The target was Cupin 2, conserved barrel domain protein, from Terriglobia.

Target sequence: MWVALASVAAGAPTAEKLRNDKVVSVEITLRPGEGVPVEGRPAVTVYFESGSLAFTPRVGRVEKISVQRGDTVFSRAEAGEIRNTGSSGLHFVRTEFLTDGGSETWGTTGLSPNYKLLIENQCTRVYDIRIPAGTREPQHTHKARVVVCLSGAVLKHLMPDGREEPSTLKTGEVAWRLGSTHIGQNLGKTDLWVIAIEPK

Starting nanobody sequence, numbered sequentially: QVQLVESGGGLVQAGGSLRLSCGASGTSVSFLYMGWYRQASGKQRELVASIDSDGDIDYADSVKGRFTISRDNAKNTVYLQMNSLKPEDTAVYYCKALLRTGNVIIPYWGQGTQVTVSS

Structure prediction before any mutation:
């Protein structure tokens, strides 16, 4: 498992950001023309930069795609190679699902009404979180999740029991967050932008 | 939200023609990749024809010169014109699309449509 990821990194820098029994998240940076093999697990990829890439499955034809910052892509369980076919660097975080998932559909249950549901299937629920600078959101509930931070902010959480906890996120941060019910408040001067990936 | 629906399958004699359609529902949908795949009984699913957002087309060798893929972006529909059909073309035909909606890209598969070519 780890040896396969290390072999994959021979041509391009990769950094494992987190691993648990449900997911593995890897940060990947590809210079023009560089490629990285990927294993045949379903995945969600969040792009930090615009660019062009090709996915070459082990069996079948090349799939070409153009991406923009913030694009969130779901990938099937298909092994192959991702290659930067553009002229500038690509930077993305790929989160692979390690379990068979579940059949429940959660929809927007528990979420703030301001969040945008992006993807829901048997592997995951994925949503876009934006908290403008200086604002406070309604109470909401998350399941345990990977957070991929596209734009960081100074935050706190107000808990149902009245406690306050810091929850600051930095641009580029990838972290596992436990399920919780809270009110989020952006205390800073930057807008928060996070993609949340809840495995099933 | 988005659904792919195939149509146009059926029973046809060898040498005949069929036209398959695959429609995508949803607003603000862009096709990044659209492909027709087929799966014969007891075999693995295989690519038949594909078209990407640049208009680049690819065909399996077994169908070149007989099948033509095309799209109508105004209708969010892709077509497969199948001419000179042979018994070995008998399969369930599936539509696959990589669709962009805003900043989300998701692969979708249709439910499949049966094509049966009799001798």
């Amino acid at each position: 498992m780890w040896v396969a990821l290390a072999s994959v990194a021979a041509g391009a820098p990769t950094a494992e950001k987190l691993r648990n029994d449900k997911v593995v998240s890897v940060e990947i940076t590809l210079r023009p023309g560089e490629g990285v093999p990927v294993e045949g697990r379903p995945a969600v990829t969040v792009y930090f930069e615009s660019g062009s890439l090709a996915f070459t499955p082990r069996v079948g034809r090349v799939e070409k795609i153009s991406v923009q910052r913030g694009d969130t892509v779901f990938s099937r369980a298909e092994a192959g190679e991702i290659r930067n076919t553009g002229s500038s660097g690509l930077h993305f975080v790929r989160t692979e699902f390690l379990t068979d998932g579940g059949s429940e559909t959660w929809g927007t249950t528990g979420l703030s009404p301001n969040y945008k549901l992006l993807i829901e299937n048997q592997c995951t629920r994925v949503y876009d979180i934006r908290i403008p600078a200086g604002t406070r959101e309604p109470q909401h509930t998350h399941k345990a999740r990977v957070v991929v931070c596209l734009s960081g902010a100074v935050l706190k959480h107000l808990m149902p029991d009245g406690r306050e906890e810091p929850s600051t996120l930095k641009t580029g941060e990838v972290a596992w967050r436990l399920g919780s019910t809270h009110i989020g408040q952006n205390l800073g001067k930057t807008d928060l932008w996070v993609i949340a990936i809840e495995p099933k | 939200q988005v659904q792919l629906v195939e149509s146009g399958g059926g029973l046809v004699q060898a040498g005949g023609s069929l036209r398959l359609s695959c429609g995508a529902s949803g607003t603000s949908v862009s096709f990044l990749y659209m492909g027709w795949y087929r799966q014969a009984s007891g075999k693995q699913r295989e690519l038949v024809a594909s078209i990407d957002s640049d208009g680049d087309i690819d065909y399996a060798d077994s169908v070149k010169g007989r099948f033509t893929i095309s799209r109508d972006n105004a209708k969010n529909t892709v077509y497969l014109q199948m001419n000179s059909l042979k018994p070995e073309d008998t399969a369930v035909y599936y539509c696959k699309a990589l669709l962009r909606t805003g900043n989300v890209i998701i692969p979708y598969w249709g439910q499949g449509t049966q094509v049966t070519v009799s001798s």

Every structure and binding outcome here was predicted rather than measured.

## Candidate 1: Y33D/N103R

Tyr33 in the binder's CDR1 lay against target Glu63, while Asn103 in CDR3 hydrogen-bonded to the target backbone at Gly70 and Thr72. Relative to the starting design, Y33D/N103R sharply lowered predicted affinity. No reliable pose emerged; aspartate may have repelled Glu63, or arginine may have fitted poorly.

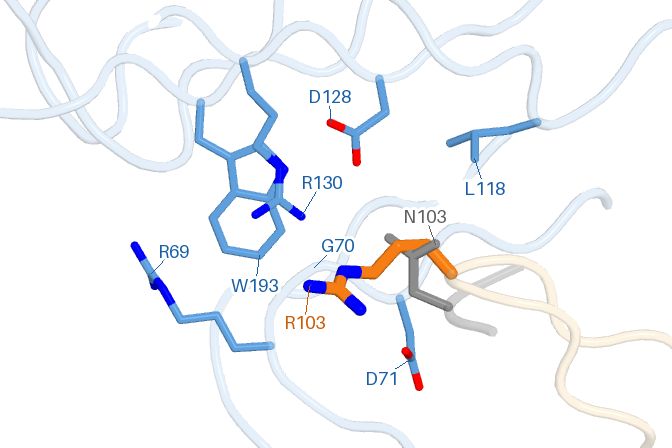
N103R is shown near target Gly70, Asp128 and Arg130, with the old side chain gray, the new one orange and target residues blue. These views use one predicted model apiece and draw its polar contacts as dashes; the text goes by what most predictions agree on, which may be fewer bonds.

## Candidate 2: L98H/I105M

In CDR3, Leu98 had no steady contact, whereas Ile105 touched target Asp71 and Val73 and paired backbones with Thr72 and Phe74. L98H/I105M was predicted to be a much worse binder. Its placement was uncertain; losing a β-branched residue may have weakened the strand pairing.

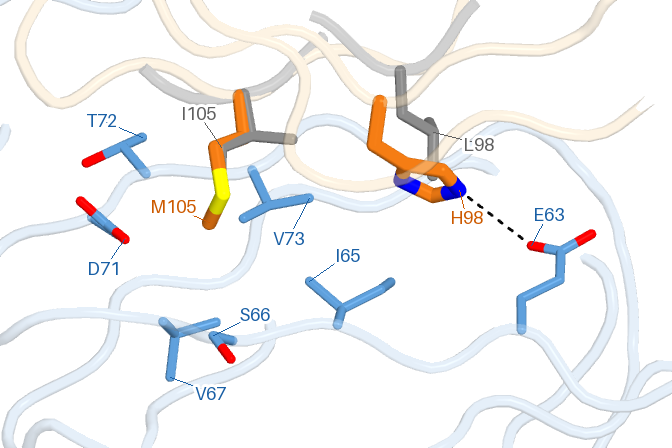
L98H/I105M is shown with target Glu63, Ile65 and Val73.

## Candidate 3: R100Q/I105W

Along with Ile105, this candidate changed CDR3's Arg100, which formed a salt bridge with target Asp71 and hydrogen-bonded to the Ser66 backbone. The variant was modelled as a far worse binder than the incumbent. Without a dependable pose, lost charge and tryptophan's bulk both remained plausible causes.

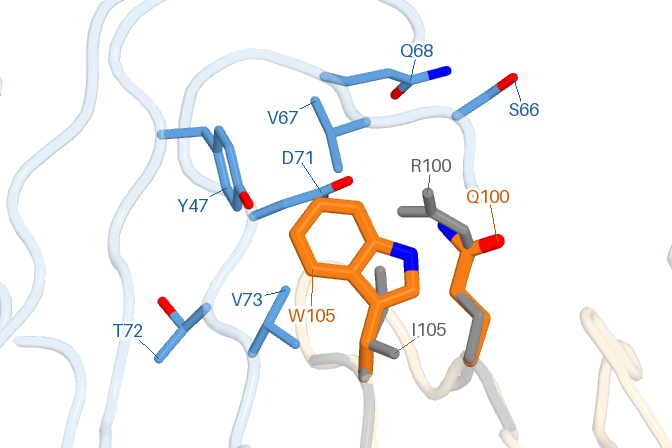
R100Q/I105W is overlaid on the earlier pose near target Ser66, Asp71 and Val73.

## Candidate 4: Y33N/D56S/N103R

CDR2's Asp56, which only grazed target Lys64, changed together with the binder residues contacting target Glu63 and Gly70. Predicted binding after Y33N/D56S/N103R was much weaker. No convincing pose formed even with a neutral residue at 33, pointing to the lost ring, the arginine or both.

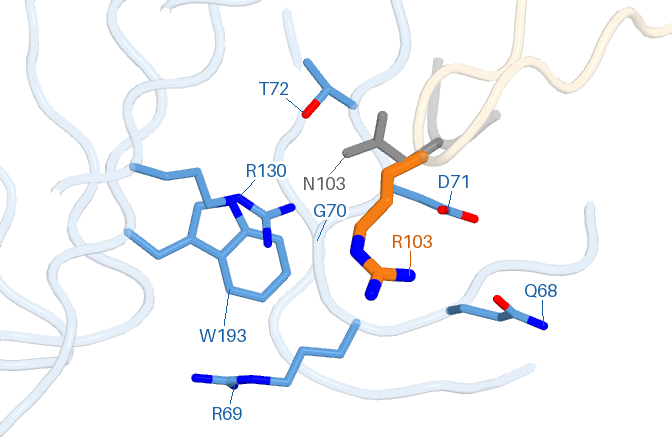
N103R is shown beside target Gly70, Thr72 and Arg130.

## Candidate 5: D58G/N103Q

Asp58 in CDR2 formed a salt bridge with target Arg61, and binder Asn103 held target Gly70 and Thr72. The predicted change for D58G/N103Q was an increase in binding, making it the incumbent.

Gln103 kept both hydrogen bonds, reached target Leu118 and added a bond to Asp128. Binder Gly58 hardly met Arg61, while binder Lys96 gained a salt bridge with target Glu78. Glutamine's extra reach plausibly helped, though neither mutation was tested alone.

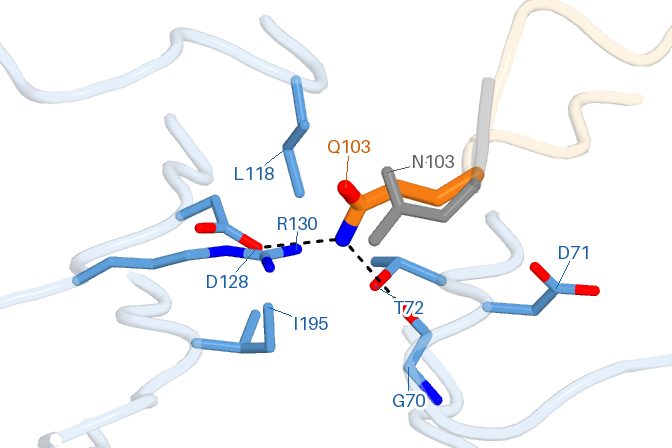
N103Q is shown among target Gly70, Thr72, Leu118 and Asp128.

## Candidate 6: R100T/I105V

These mutations shortened binder Arg100, the partner of target Asp71, and binder Ile105, which rested on target Val73. Predictions for R100T/I105V suggested far poorer binding. The complex was unresolved, but threonine could not have preserved the salt bridge.

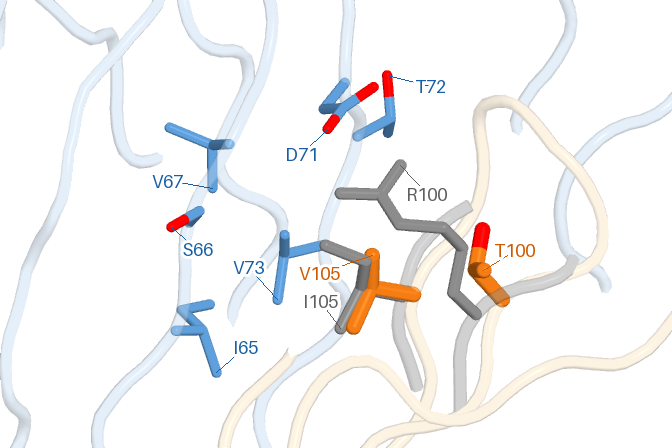
R100T/I105V is shown with target Ser66, Asp71 and Val73.

## Candidate 7: K96R/Q103Y/I105G

In CDR3, Lys96 bridged target Glu63 and Glu78, Gln103 bonded to target Asp128, and Ile105 covered target Val73. Against the incumbent, K96R/Q103Y/I105G greatly lowered computed affinity. No pose was trustworthy; glycine may have loosened the paired strand, and the larger residues may have disrupted polar contacts.

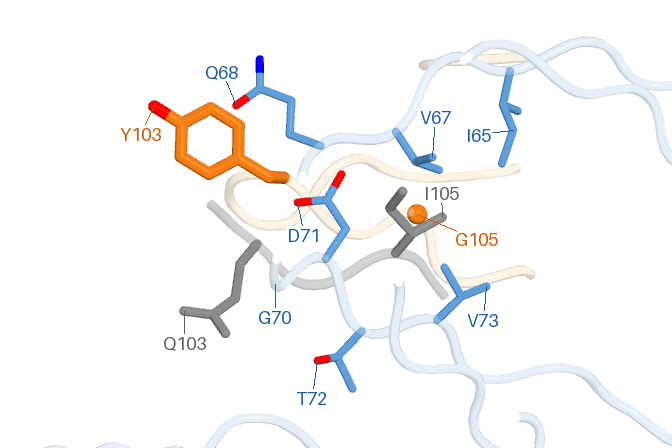
Q103Y/I105G is overlaid on the earlier pose near target Gly70, Thr72 and Val73.

## Candidate 8: G58V/I106T

Binder Gly58 skimmed target Arg61, and CDR3's Ile106 sat against target Phe74 and Ile119. G58V/I106T was expected to be a worse binder. Val58 leaned on Arg61, while Thr106 kept Phe74 but lost Ile119, so reduced hydrophobic contact was one possible cause.

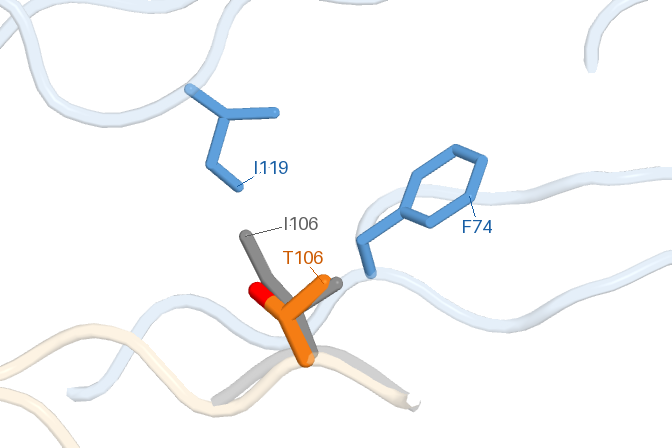
I106T is shown beside target Phe74 and Ile119.

## Candidate 9: S50T/I105V

CDR2's Ser50 brushed target Arg61, and binder Ile105 paired with the target strand around Val73. The S50T/I105V variant was a worse predicted binder than the incumbent.

Thr50 made no steady contact and Val105 kept isoleucine's partners, so the contacts did not explain the decline. Since valine allowed a pose here, R100T probably contributed to candidate 6's larger loss.

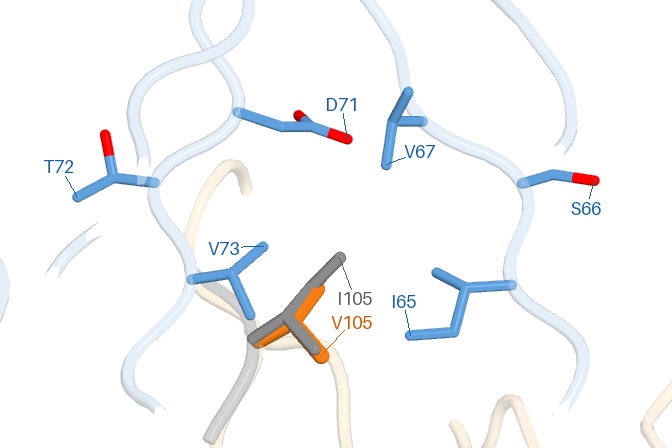
I105V is shown with target Ile65, Thr72 and Val73.

## Candidate 10: L98Y/R100K

In the incumbent, Leu98 touched target Ile65, and Arg100 engaged target Ser66 and Asp71. Modelled binding after L98Y/R100K was stronger, and both mutations were carried forward.

Tyr98 lay across target Ile65 and Glu63, hydrogen-bonding to the latter, while Lys100 kept only the salt bridge. Binder Tyr37, Asp52 and Ser53 gained contacts with target Glu63, Lys64 and Ser66 respectively, though binder Ile106 left target Ile119. Tyrosine's ring and hydroxyl may have suited this partly hydrophobic, partly acidic patch, but its share was not isolated.

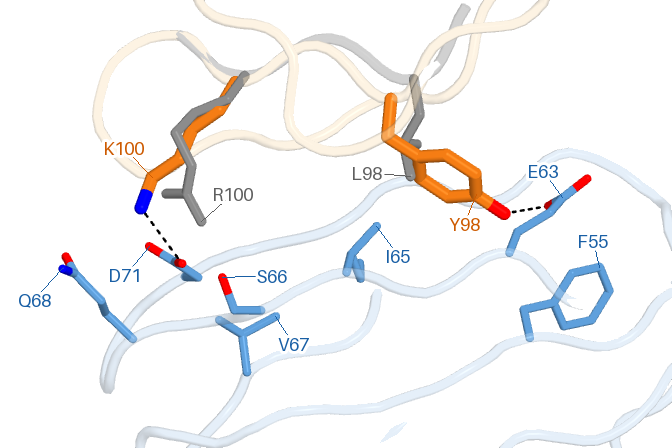
L98Y/R100K is shown with target Glu63, Ile65 and Asp71.

## Candidate 11: L32D/Y33I/D52L

CDR1's Leu32 and Tyr33 rested on target Ile65 and Glu63 respectively, and CDR2's Asp52 formed a salt bridge with target Lys64. The computed effect was a large decrease in binding. No credible pose remained, perhaps because charge now faced a hydrophobic residue while a charge pair was removed.

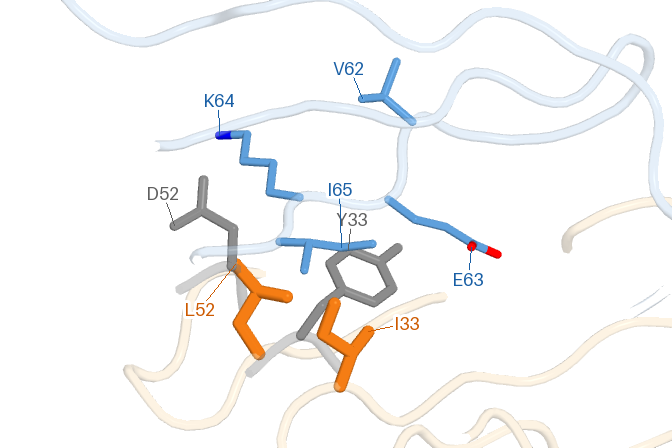
Y33I/D52L is shown near target Glu63, Lys64 and Ile65.

## Candidate 12: Y98F/I106Q

Binder Tyr98 hydrogen-bonded to target Glu63, while binder Ile106 only grazed target Phe74 and Arg76. Modelling Y98F/I106Q suggested poorer binding.

Phe98 kept the packing without the hydrogen bond, and binder Lys96 lost its packing against Glu63. Binder Gln106 and Pro107 reached target Ile119 and Arg76 respectively, apparently without compensating. The hydroxyl likely mattered, although I106Q could have contributed.

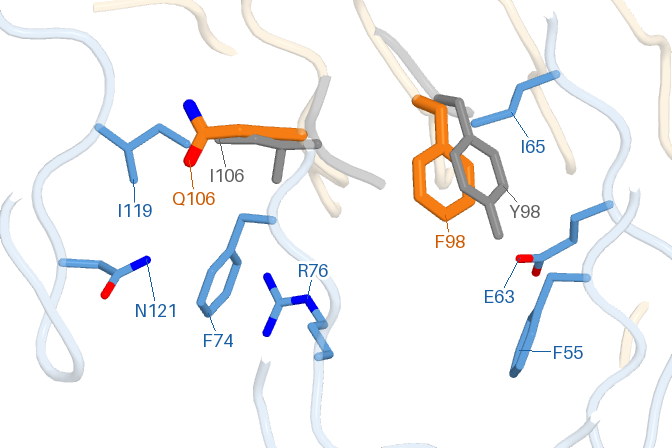
Y98F/I106Q is shown with target Glu63, Ile65, Phe74 and Ile119.

## Candidate 13: Y33K/Y98T

Both binder tyrosines contacted target Glu63. Relative to the incumbent, Y33K/Y98T lowered predicted affinity steeply. The binder could not be placed reliably, suggesting that a complementary charge was no substitute for two aromatic rings.

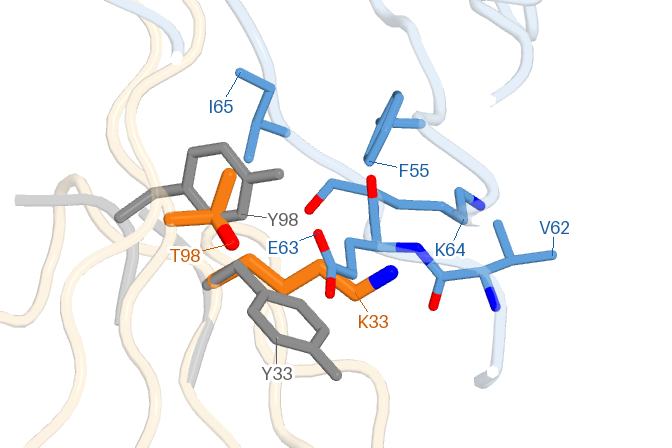
Y33K/Y98T is overlaid on the earlier pose near target Phe55, Glu63 and Ile65.

## Candidate 14: L32F/Y33E/V104R

Binder Leu32 and Tyr33 met target Ile65 and Glu63, and CDR3's Val104 nestled against target Leu118 and Ile119. This candidate was predicted to be a far worse binder. No firm pose emerged; glutamate beside an acid and arginine on a hydrophobic patch were both plausible liabilities.

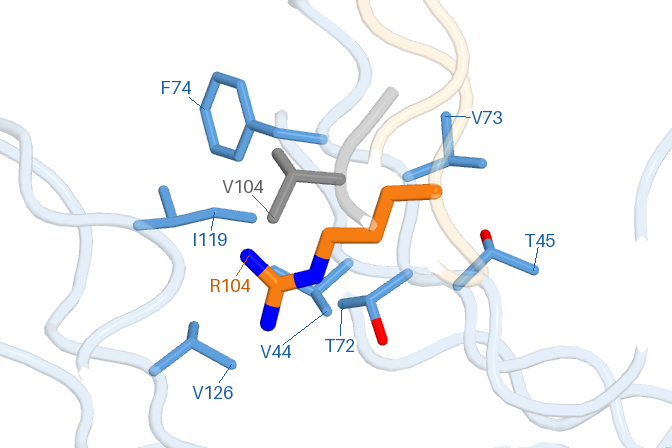
V104R is overlaid on the earlier pose near target Thr72, Phe74 and Ile119.

## Candidate 15: L32M/S53I/G58D

Binder Leu32 and Ser53 touched target Ile65, with Ser53 also bonding to the target's Ser66 backbone; binder Gly58 had no steady partner. The variant was a better predicted binder than the incumbent and replaced it.

Met32 spanned target Ile65 and Ser66, Ile53 gave up the hydrogen bond and lay against target Lys64 and Ile65, and Asp58 restored the original salt bridge with target Arg61. Broader nonpolar contact, the charge pair or both may have helped.

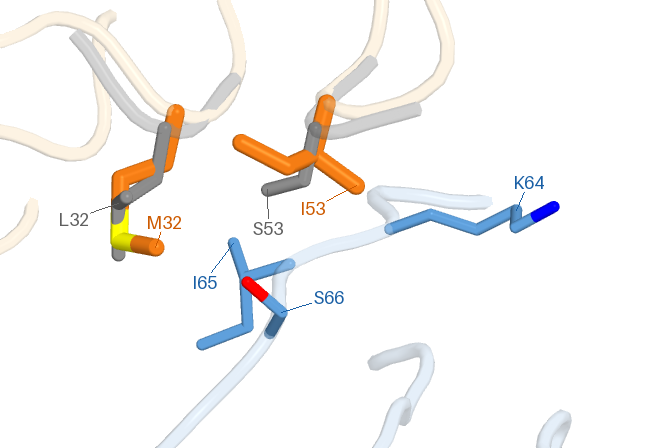
L32M/S53I is shown against target Lys64, Ile65 and Ser66.

## Candidate 16: Y33R/D52N/I53M

Binder Tyr33, Asp52 and Ile53 lined the target strand from Glu63 to Ile65. Expected binding after Y33R/D52N/I53M was much weaker. The pose was unreliable, as with every replacement of Tyr33, which implicated the lost ring without isolating it.

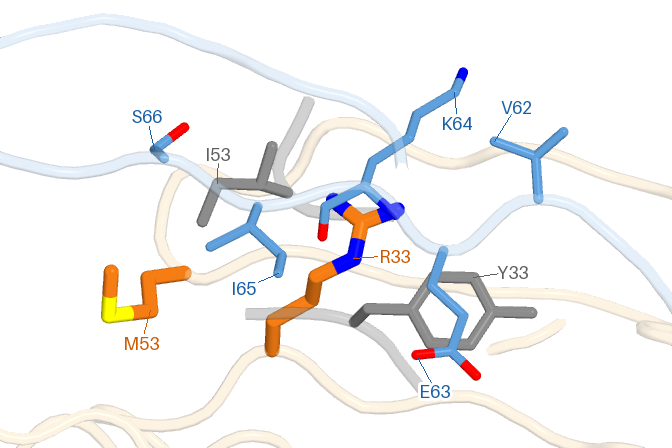
Y33R/I53M is shown with target Glu63, Lys64 and Ile65.

## Candidate 17: I53T/D58P/Y98R

Binder Ile53 covered target Lys64 and Ile65, while binder Asp58 and Tyr98 bonded to target Arg61 and Glu63. The predicted change was a decrease in binding.

Arg98 formed a salt bridge with Glu63 and still touched Ile65, but Thr53 and Pro58 scarcely reached the target. Binder Pro107 gained target Phe74, while binder Ile105 lost target Asp71. The new charge pair apparently could not offset the losses.

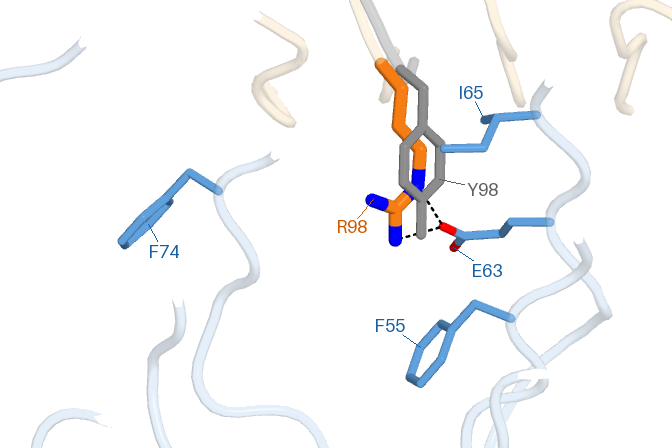
Y98R is shown among target Phe55, Glu63, Ile65 and Phe74.

## The resulting design

Candidate 15 was the overall best, with far better predicted binding than the start and a confidently modelled interface. It carried L32M/S53I/L98Y/R100K/N103Q, position 58 having returned to aspartate.

Final sequence: QVQLVESGGGLVQAGGSLRLSCGASGTSVSFMYMGWYRQASGKQRELVASIDIDGDIDYADSVKGRFTISRDNAKNTVYLQMNSLKPEDTAVYYCKAYLKTGQVIIPYWGQGTQVTVSS

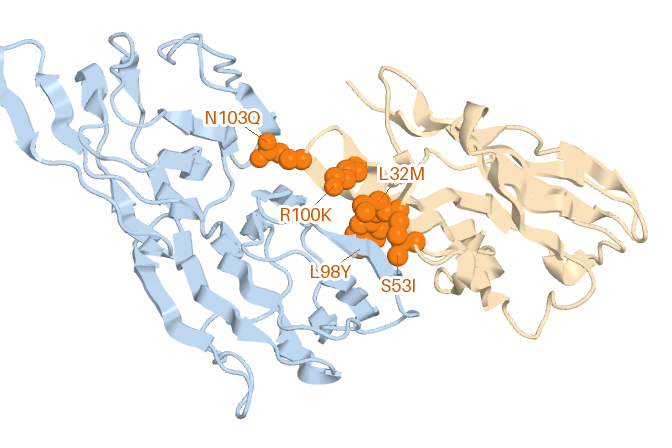
The whole complex is shown with the target pale blue, the binder pale orange and side chains differing from the start as orange spheres.

The predictions favored a CDR3 whose backbone paired with target Thr72 and Phe74. Along it, they preferred glutamine at 103 to reach target Asp128, hydrophobic valine at 104 against target Leu118 and Ile119, and isoleucine at 105 over target Val73. Positive side chains at 96 and 100 complemented target Glu63 and Asp71.

Around target Glu63 and Ile65, they favored binder tyrosines at 33 and 98 and nonpolar side chains at 32 and 53. Binder Asp52 and Asp54 met target Lys64, while binder Leu47 and Asp58 met target Arg61.

The predictions disfavored replacing binder Tyr33, Tyr98 or Ile105, neutralizing position 100, placing arginine at 103 or 104, and making 106 polar. Every candidate combined mutations, so each of these single-position preferences remained an inference.